The target is a DUF2489 domain-containing protein from Sphingomonadaceae.

Target sequence: MSLNAIDIEQARERISVMANAMLSGDCSYIEGVRTICGLFQRARVDRFAEPFITFVAIDSETDAVPVSKVREQWHSDAKVKFETEWNEAESYAKLVGEPACRAAIAWVRQHPTYGS

Starting nanobody, numbered sequentially like the target: QVQLQESGGGLVQPGGSLRLSCAASGFDVRGLVVGWFRQAPGKEREFVAASAALVGRTNYADSVKGRFTISTDNAKNTVYLQMNSLNSGDTAVYYCAAKYGYRDVSPDESDYDYWGQGTQVTVSS

Predicted complex (target, then binder):
């Protein structure tokens, strides 16, 4: 088993762990998708194939939405606008992402990478 | 992946009404921006209307504002275009189109990735 295969397997497992966290409500879909998309290259997955292209689409549609608590210092009007934008984006990300998360977990289970 | 099928076209008298349907399959319509475009013989395809059902946003071409209404039935995964007060300038093949998204109700046909086959609307006395 090569070190490269170990790195790929670890990245794929991280995708599965993150997808499960999104499904259980332990992680937002916006943040979870951003994390999963950051793993594609290390996990050696095709970002243009299902289910990964669905995560790419979510990431693209939600990439401008702030996720940081740094906005706690904003005026109340800005906080209300931020919360509205967040809720709309998160609703979209969950609607589209929930089945993609299930498909990604199944895909990882079906594609082991250790040296056979 | 996403497949779209238009229906409801036909022949109608000036001043009449038609309702077009765009049935989506392979994806939840709430995760799509759905647009309507039309093409009259010898003319370029033009924007008619678009909706982002998840956030309740719509966009209408000036030529159809007040006469056409776009709506969505989530249970049927279908988008409708209600066309009232039709005139001869509305005669065209009508296409529904979709892209992934929830807020950008774009009038630009190049932004849409999935297209139906079209349905003919003919307005004549």
């Amino acid at each position: 088993m090569s070190l490269n295969a170990i790195d790929i397997e670890q990245a794929r497992e991280r995708i599965s762990v993150m997808a499960n966290a999104m499904l259980s409500g332990d992680c937002s879909y916006i943040e979870g998708v951003r994390t999963i998309c950051g793993l594609f290259q290390r996990a050696r997955v095709d970002r243009f194939a299902e289910p990964f292209i669905t995560f790419v689409a979510i990431d693209s549609e939600t990439d401008a939405v702030p996720v940081s608590k740094v906005r706690e210092q904003w005026h109340s009007d800005a906080k209300v606008k931020f919360e509205t934008e967040w809720n709309e984006a998160e609703s979209y990300a969950k609607l589209v992402g929930e089945p993609a998360c299930r498909a990604a977990i199944a895909w990882v289970r079906q594609h082991p990478t250790y040296g056979s | 992946q996403v497949q779209l099928q238009e229906s409801g076209g036909g022949l109608v008298q000036p001043g009449g009404s038609l309702r077009l349907s765009c049935a989506a399959s392979g994806f939840d319509v709430r995760g799509l921006v759905v647009g309507w475009f039309r093409q009259a013989p010898g003319k370029e395809r033009e924007f008619v209307a678009a909706s982002a059902a998840l956030v309740g946003r719509t966009n209408y071409a000036d030529s159809v504002k007040g006469r056409f209404t776009i709506s969505t039935d989530n249970a049927k995964n279908t988008v409708y275009l209600q066309m009232n007060s039709l005139n001869s300038g509305d005669t065209a093949v009508y296409y529904c189109a979709a892209k992934y998204g929830y807020r950008d109700v774009s009038p630009d046909e190049s932004d849409y990735d999935y297209w139906g086959q079209g349905t003919q609307v003919t307005v004549s006395s």

Every structure and binding effect described here is a computed prediction, not a measurement.

What happens when the nanobody's Leu54 goes to Gln, Gly101 to Asn and Tyr102 to Val? The modelled interface deteriorates sharply. In the starting design, which is the current lead, Leu54 in CDR2 rests on the target's Tyr92, and Gly101 in CDR3 hydrogen-bonds to that tyrosine through its backbone. Tyr102 lies against the target's helical Glu61, Glu88, Ala89 and Tyr92. The mutant has no reliable pose, perhaps because all three edits disturb the hold on Tyr92.

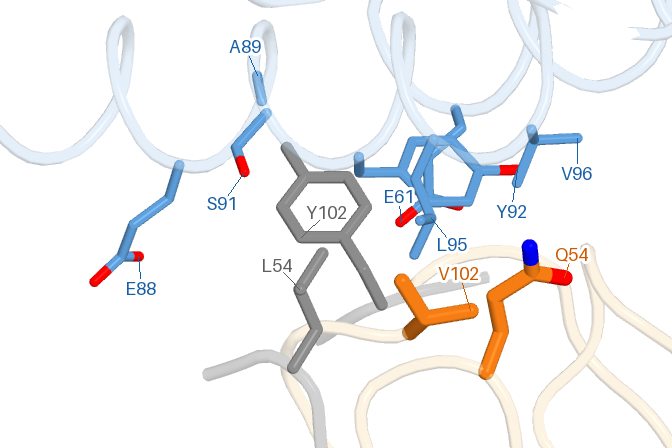
Tyr102 to Val and Leu54 to Gln near target Glu61, Glu88 and Tyr92, with old side chains gray, new ones orange and target residues blue. Only one of the repeated predictions is pictured each time, with dashes for its possible hydrogen bonds; the text goes by what most predictions agree on, which may be fewer bonds.

How does the nanobody fare with Arg30 to Ser, Arg57 to His and Tyr102 to Val? The predicted effect is strongly negative. Arg30 in CDR1 normally leans on the target's Leu95, while Arg57 in CDR2 has no stable partner. The mutant cannot be placed with confidence, but serine and valine are both much shorter than what they replace and plausibly give up packing surface.

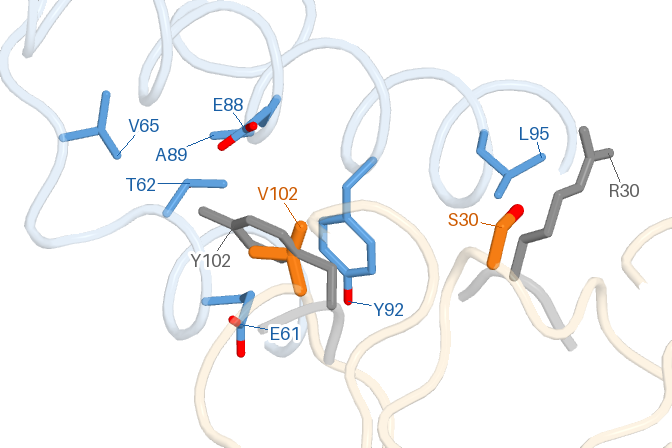
Tyr102 to Val and Arg30 to Ser, with target Glu61, Glu88, Tyr92 and Leu95.

What follows from Phe27 to Tyr, Gly31 to Leu and Tyr102 to Asn? This mutant underperforms badly in silico, and its position is uncertain. In the current lead's CDR1, Phe27 contacts the target's Val96, and Gly31 grazes Tyr92, Leu95 and Val96. Leucine may crowd that close approach, while asparagine lacks the broad face of Tyr102.

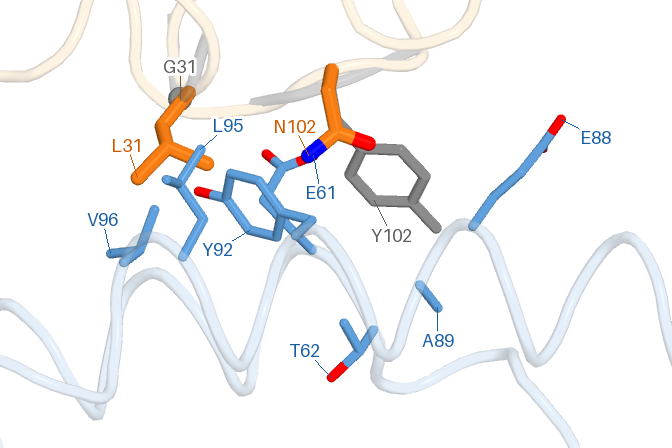
Tyr102 to Asn and Gly31 to Leu, overlaid on the earlier pose beside target Glu61, Tyr92, Leu95 and Val96.

What about Arg30 to Val with Arg103 to Ile? The pair is expected to reduce affinity, and no dependable pose emerges. Arg30 had packed against the target's Leu95, and Arg103 in CDR3 had only brushed Glu61 and Ala64. Removing two positive charges may weaken attraction to this glutamate-rich surface, though the contacts do not establish that.

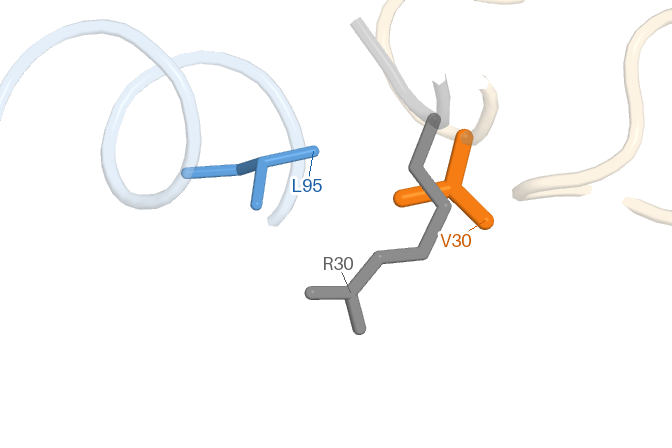
Arg30 to Val beside target Leu95.

How do Asp28 to Lys, Gly101 to Leu and Arg103 to His affect the design? Together they are predicted to be very harmful, leaving the binding arrangement unresolved. Lysine reverses the charge of a CDR1 residue that touches the target's Leu95. Leucine adds bulk where the Gly101 backbone meets Tyr92, and could push that hydrogen bond out of reach.

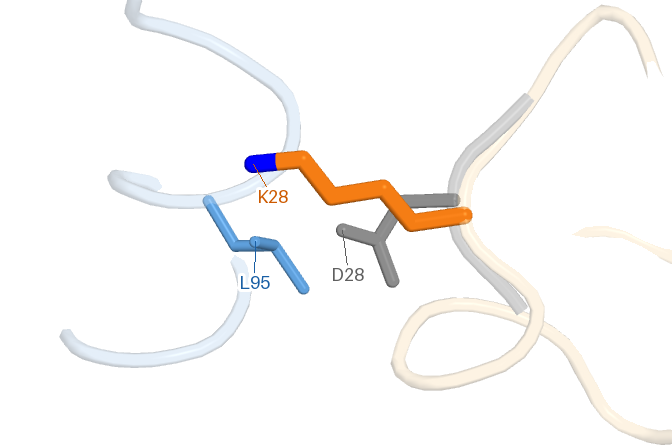
Asp28 to Lys, superimposed on the earlier pose next to target Leu95.

What is the result of Asp28 to Tyr, Gly31 to Ser and Gly101 to Phe? The modelled interface deteriorates severely, with no trustworthy pose. A ring at position 28 could in principle cover more of the target's Leu95, but the mutant also replaces both glycines beside Tyr92. Glycine permits close approaches and backbone angles that other residues resist, and either property may matter here.

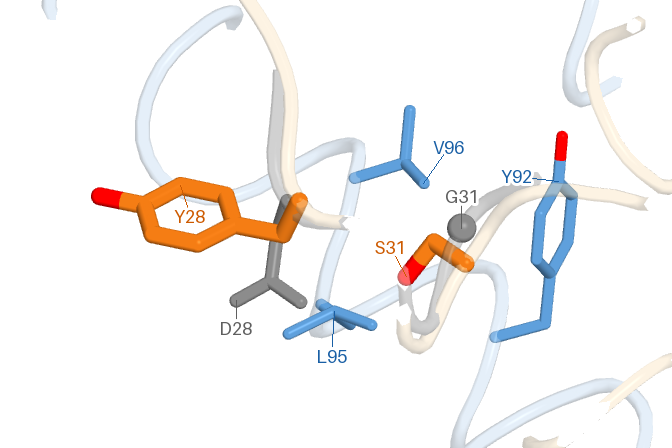
Asp28 to Tyr and Gly31 to Ser, laid onto the earlier pose with target Tyr92, Leu95 and Val96.

Where do Asp28 to Phe, Gly31 to Ala and Tyr102 to Ala leave the nanobody? It is expected to lose a great deal of affinity, and its placement is unclear. Alanine adds only a methyl group at position 31, but at 102 it removes the whole ring that lay across the target's Glu61, Glu88, Ala89 and Tyr92. Any benefit from phenylalanine near Leu95 is hidden in the combination.

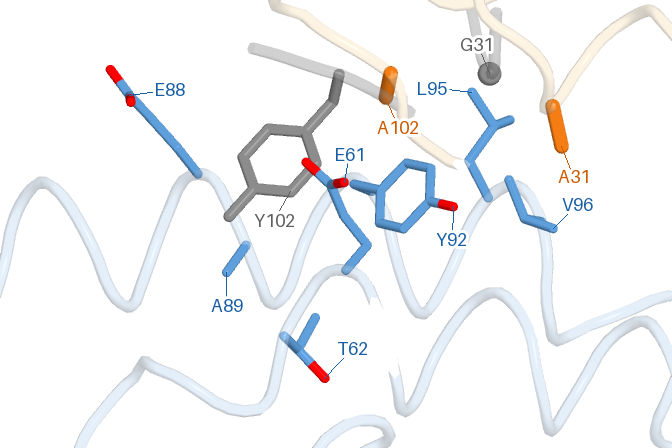
Tyr102 to Ala and Gly31 to Ala among target Glu61, Glu88, Ala89, Tyr92 and Leu95.

What do Gly31 to Lys, Leu54 to Ile and Tyr100 to Lys do? Their predicted effect is heavily negative, although Gly101 and Tyr102 are intact. No pose is convincing. Lysine at 31 brings length and charge to the target's largely nonpolar Tyr92, Leu95 and Val96, a likely mismatch. Isoleucine reshapes the contact with Tyr92, and CDR3 loses the Tyr100 ring that skimmed Glu61 and Tyr92.

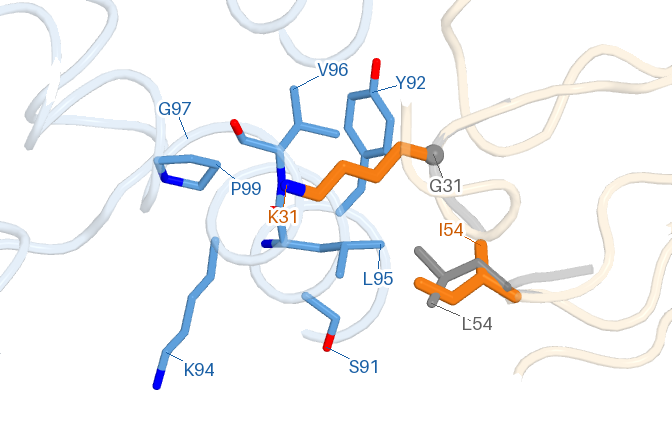
Leu54 to Ile and Gly31 to Lys, overlaid on the earlier pose near target Ser91, Tyr92, Leu95 and Val96.

How does CDR3 respond to Gly101 to Ser, Tyr102 to Trp and Arg103 to Asp? The mutant falls far below the current lead in silico and finds no settled pose. Tryptophan keeps an aromatic face for Tyr102's site but is larger, and serine may constrain the backbone that bonds to the target's Tyr92. Aspartate near Glu61 could add charge repulsion.

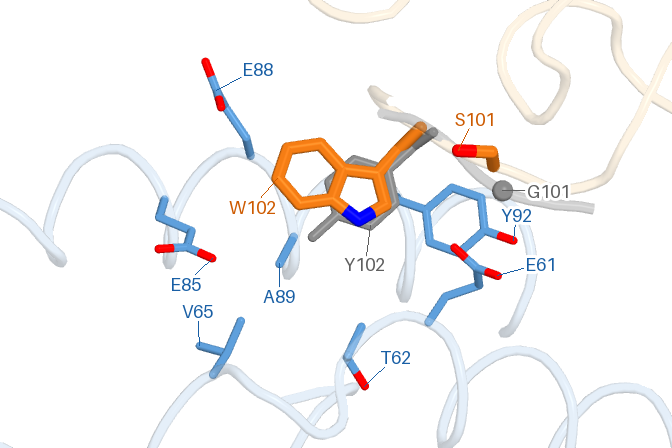
Tyr102 to Trp and Gly101 to Ser, with target Glu61, Glu88, Ala89 and Tyr92.

What comes of Asp28 to Met, Gly31 to Thr and Gly101 to His? Affinity is expected to drop steeply, and the mutant's contacts cannot be assigned. Methionine is chemically a reasonable neighbour for the target's Leu95. However, both glycines near Tyr92 again acquire side chains, which suggests that crowding or loop strain is the problem.

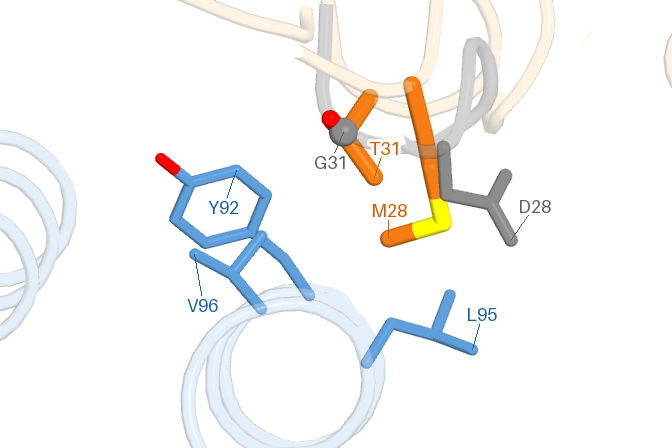
Gly31 to Thr and Asp28 to Met near target Tyr92, Leu95 and Val96.

What if Asp28 goes to Gly, Arg30 to His and Arg103 to His? The mutant underperforms in silico, though less drastically than those replacing Gly31 or Gly101. Its pose is still uncertain. Both side chains that met the target's Leu95 are shortened or removed, and histidine is mostly uncharged at neutral pH, so packing and electrostatic attraction may both suffer.

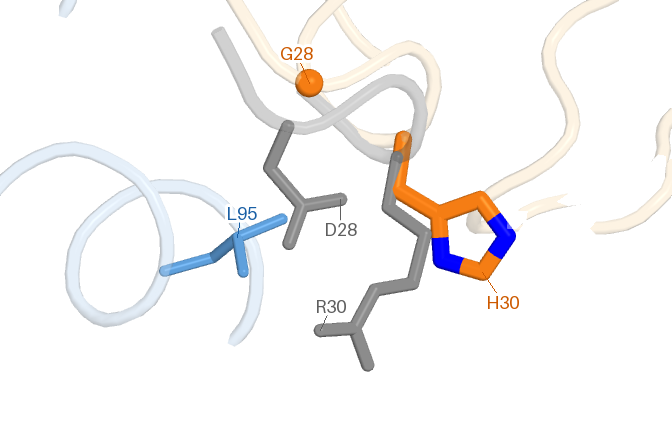
Arg30 to His and Asp28 to Gly beside target Leu95.

How do Gly31 to Arg, Gly101 to Ile and Tyr102 to Lys play out? The modelled interface deteriorates greatly, and no clear pose remains. Lysine at 102 could in principle pair with the target's Glu61 or Glu88, which the tyrosine packed against. Bulky replacements for both glycines may keep the loops too far from Tyr92 for such pairing to help.

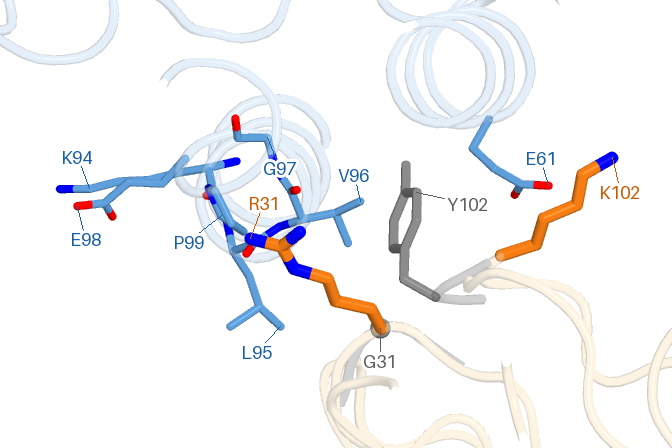
Tyr102 to Lys and Gly31 to Arg, superimposed on the earlier pose with target Glu61, Leu95 and Val96.

What is the effect of Arg30 to Tyr, Tyr102 to Phe and Arg103 to Lys? The set is predicted to be harmful. Phenylalanine keeps the ring at 102, lysine keeps the charge near the target's Glu61, and tyrosine could still pack on Leu95. Yet the mutant cannot be positioned reliably, and the original contacts do not reveal which edit is responsible.

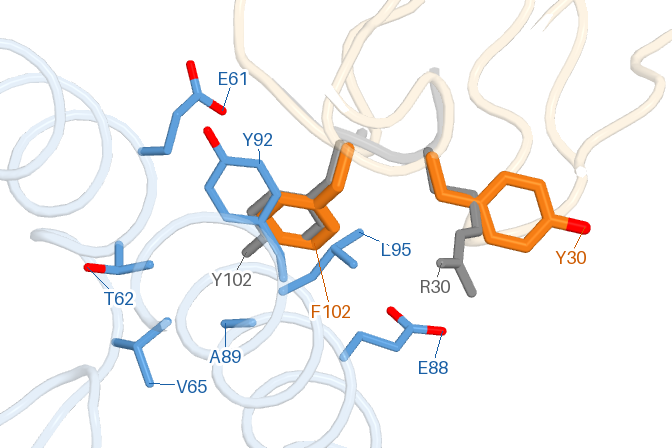
Tyr102 to Phe and Arg30 to Tyr, with target Glu61, Glu88, Tyr92 and Leu95.

What happens with Leu54 to Phe, Lys99 to Arg and Tyr100 to Phe? The modelled interface improves, and this mutant becomes the current lead. Where Leu54 met only the target's Tyr92, the broader Phe54 also covers Ser91 and Leu95. In CDR3, Lys99 had no steady partner, but Arg99 forms a salt bridge with Glu61. Phe100 packs against Ala57, trading the tyrosine's faint contacts for a nonpolar one. Gly31 also gains a backbone hydrogen bond to Tyr92, while Asp28 loses touch with Leu95. Any of the edits could contribute, and all three are carried forward.

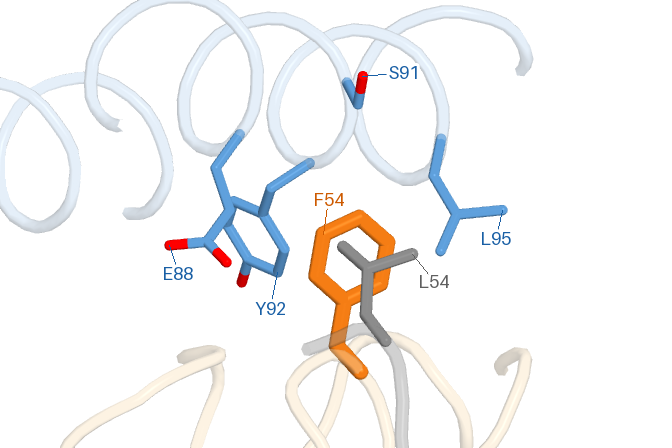
Leu54 to Phe beside target Glu88, Ser91, Tyr92 and Leu95.

How does this design respond to Arg99 to His and Tyr102 to Arg? The pair is predicted to be harmless but no real help, so the current lead stays. His99 loses the salt bridge to the target's Glu61. Arg102 preserves packing on Ala89 and Tyr92, forms a salt bridge with Glu88, and hydrogen-bonds with Glu61 through both its own backbone and the glutamate's. Arg103 gains salt bridges to Glu85 and Glu88. These gains may offset the losses, and arginine seems able to serve at 102 in this setting.

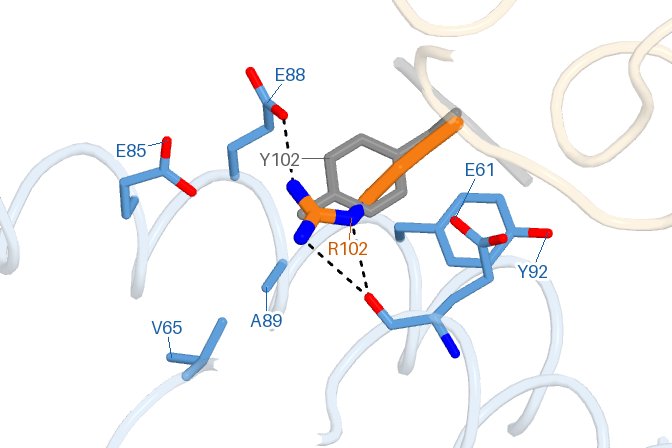
Tyr102 to Arg among target Glu61, Glu85, Glu88, Ala89 and Tyr92.

What do Phe27 to Val and Val105 to Ala bring? They are expected to enhance affinity, and both are kept. Val27 gives up the phenylalanine's contact with the target's Val96, and Phe100 now packs there. Position 105 in CDR3 has no lasting target contact before or after. The smaller side chains may let the loops settle differently, but the contacts explain the gain only partly, and neither edit is tested alone.

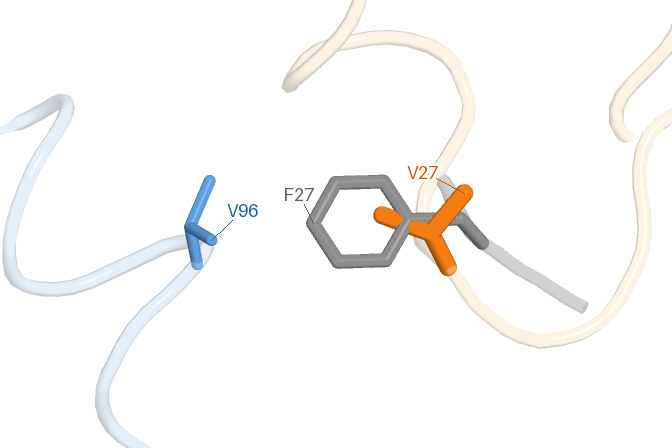
Phe27 to Val next to target Val96.

This last mutant is the best design overall, carrying Phe27 to Val, Leu54 to Phe, Lys99 to Arg, Tyr100 to Phe and Val105 to Ala. It far outperforms the starting nanobody in silico, although its predicted interface is only moderately certain.

Final sequence: QVQLQESGGGLVQPGGSLRLSCAASGVDVRGLVVGWFRQAPGKEREFVAASAAFVGRTNYADSVKGRFTISTDNAKNTVYLQMNSLNSGDTAVYYCAARFGYRDASPDESDYDYWGQGTQVTVSS

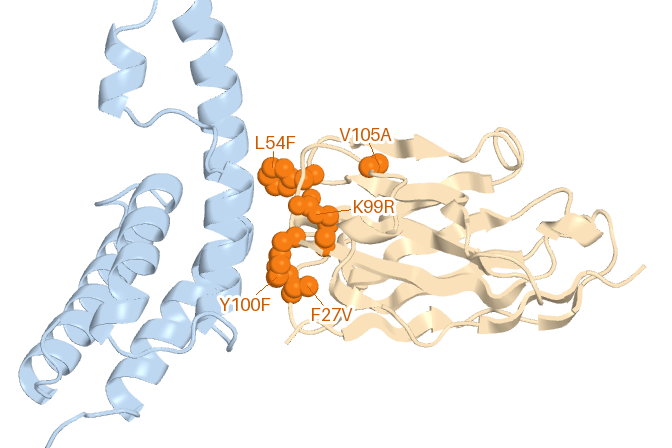
The whole final complex, with the target pale blue, the nanobody pale orange and side chains that differ from the start as orange spheres.

The predictions favor a binder that surrounds the target's Tyr92. Glycines at nanobody positions 31 and 101 offer it backbone hydrogen bonds, Phe54 covers it along with Ser91 and Leu95, and Tyr102 spans it together with Glu61, Glu88 and Ala89. Nonpolar side chains complete the packing, with Phe100 on Ala57 and Val96 and Val55 against Glu88, while Asp28 and Arg30 both touch Leu95 in the final model. The acidic Glu61 suits arginines: Arg99 supplies a salt bridge, and Arg103 a hydrogen bond to its backbone. Position 27 does not appear to need a ring once Phe100 can reach Val96.

The models argue against side chains at 31 or 101, small residues at 102, and replacing Arg30 or Arg103. Position 102 seems to suit tyrosine or, in the right setting, arginine, which can both pack and pair with glutamate. Because every mutant combines edits, these preferences are inferred from patterns and are not established for any single position.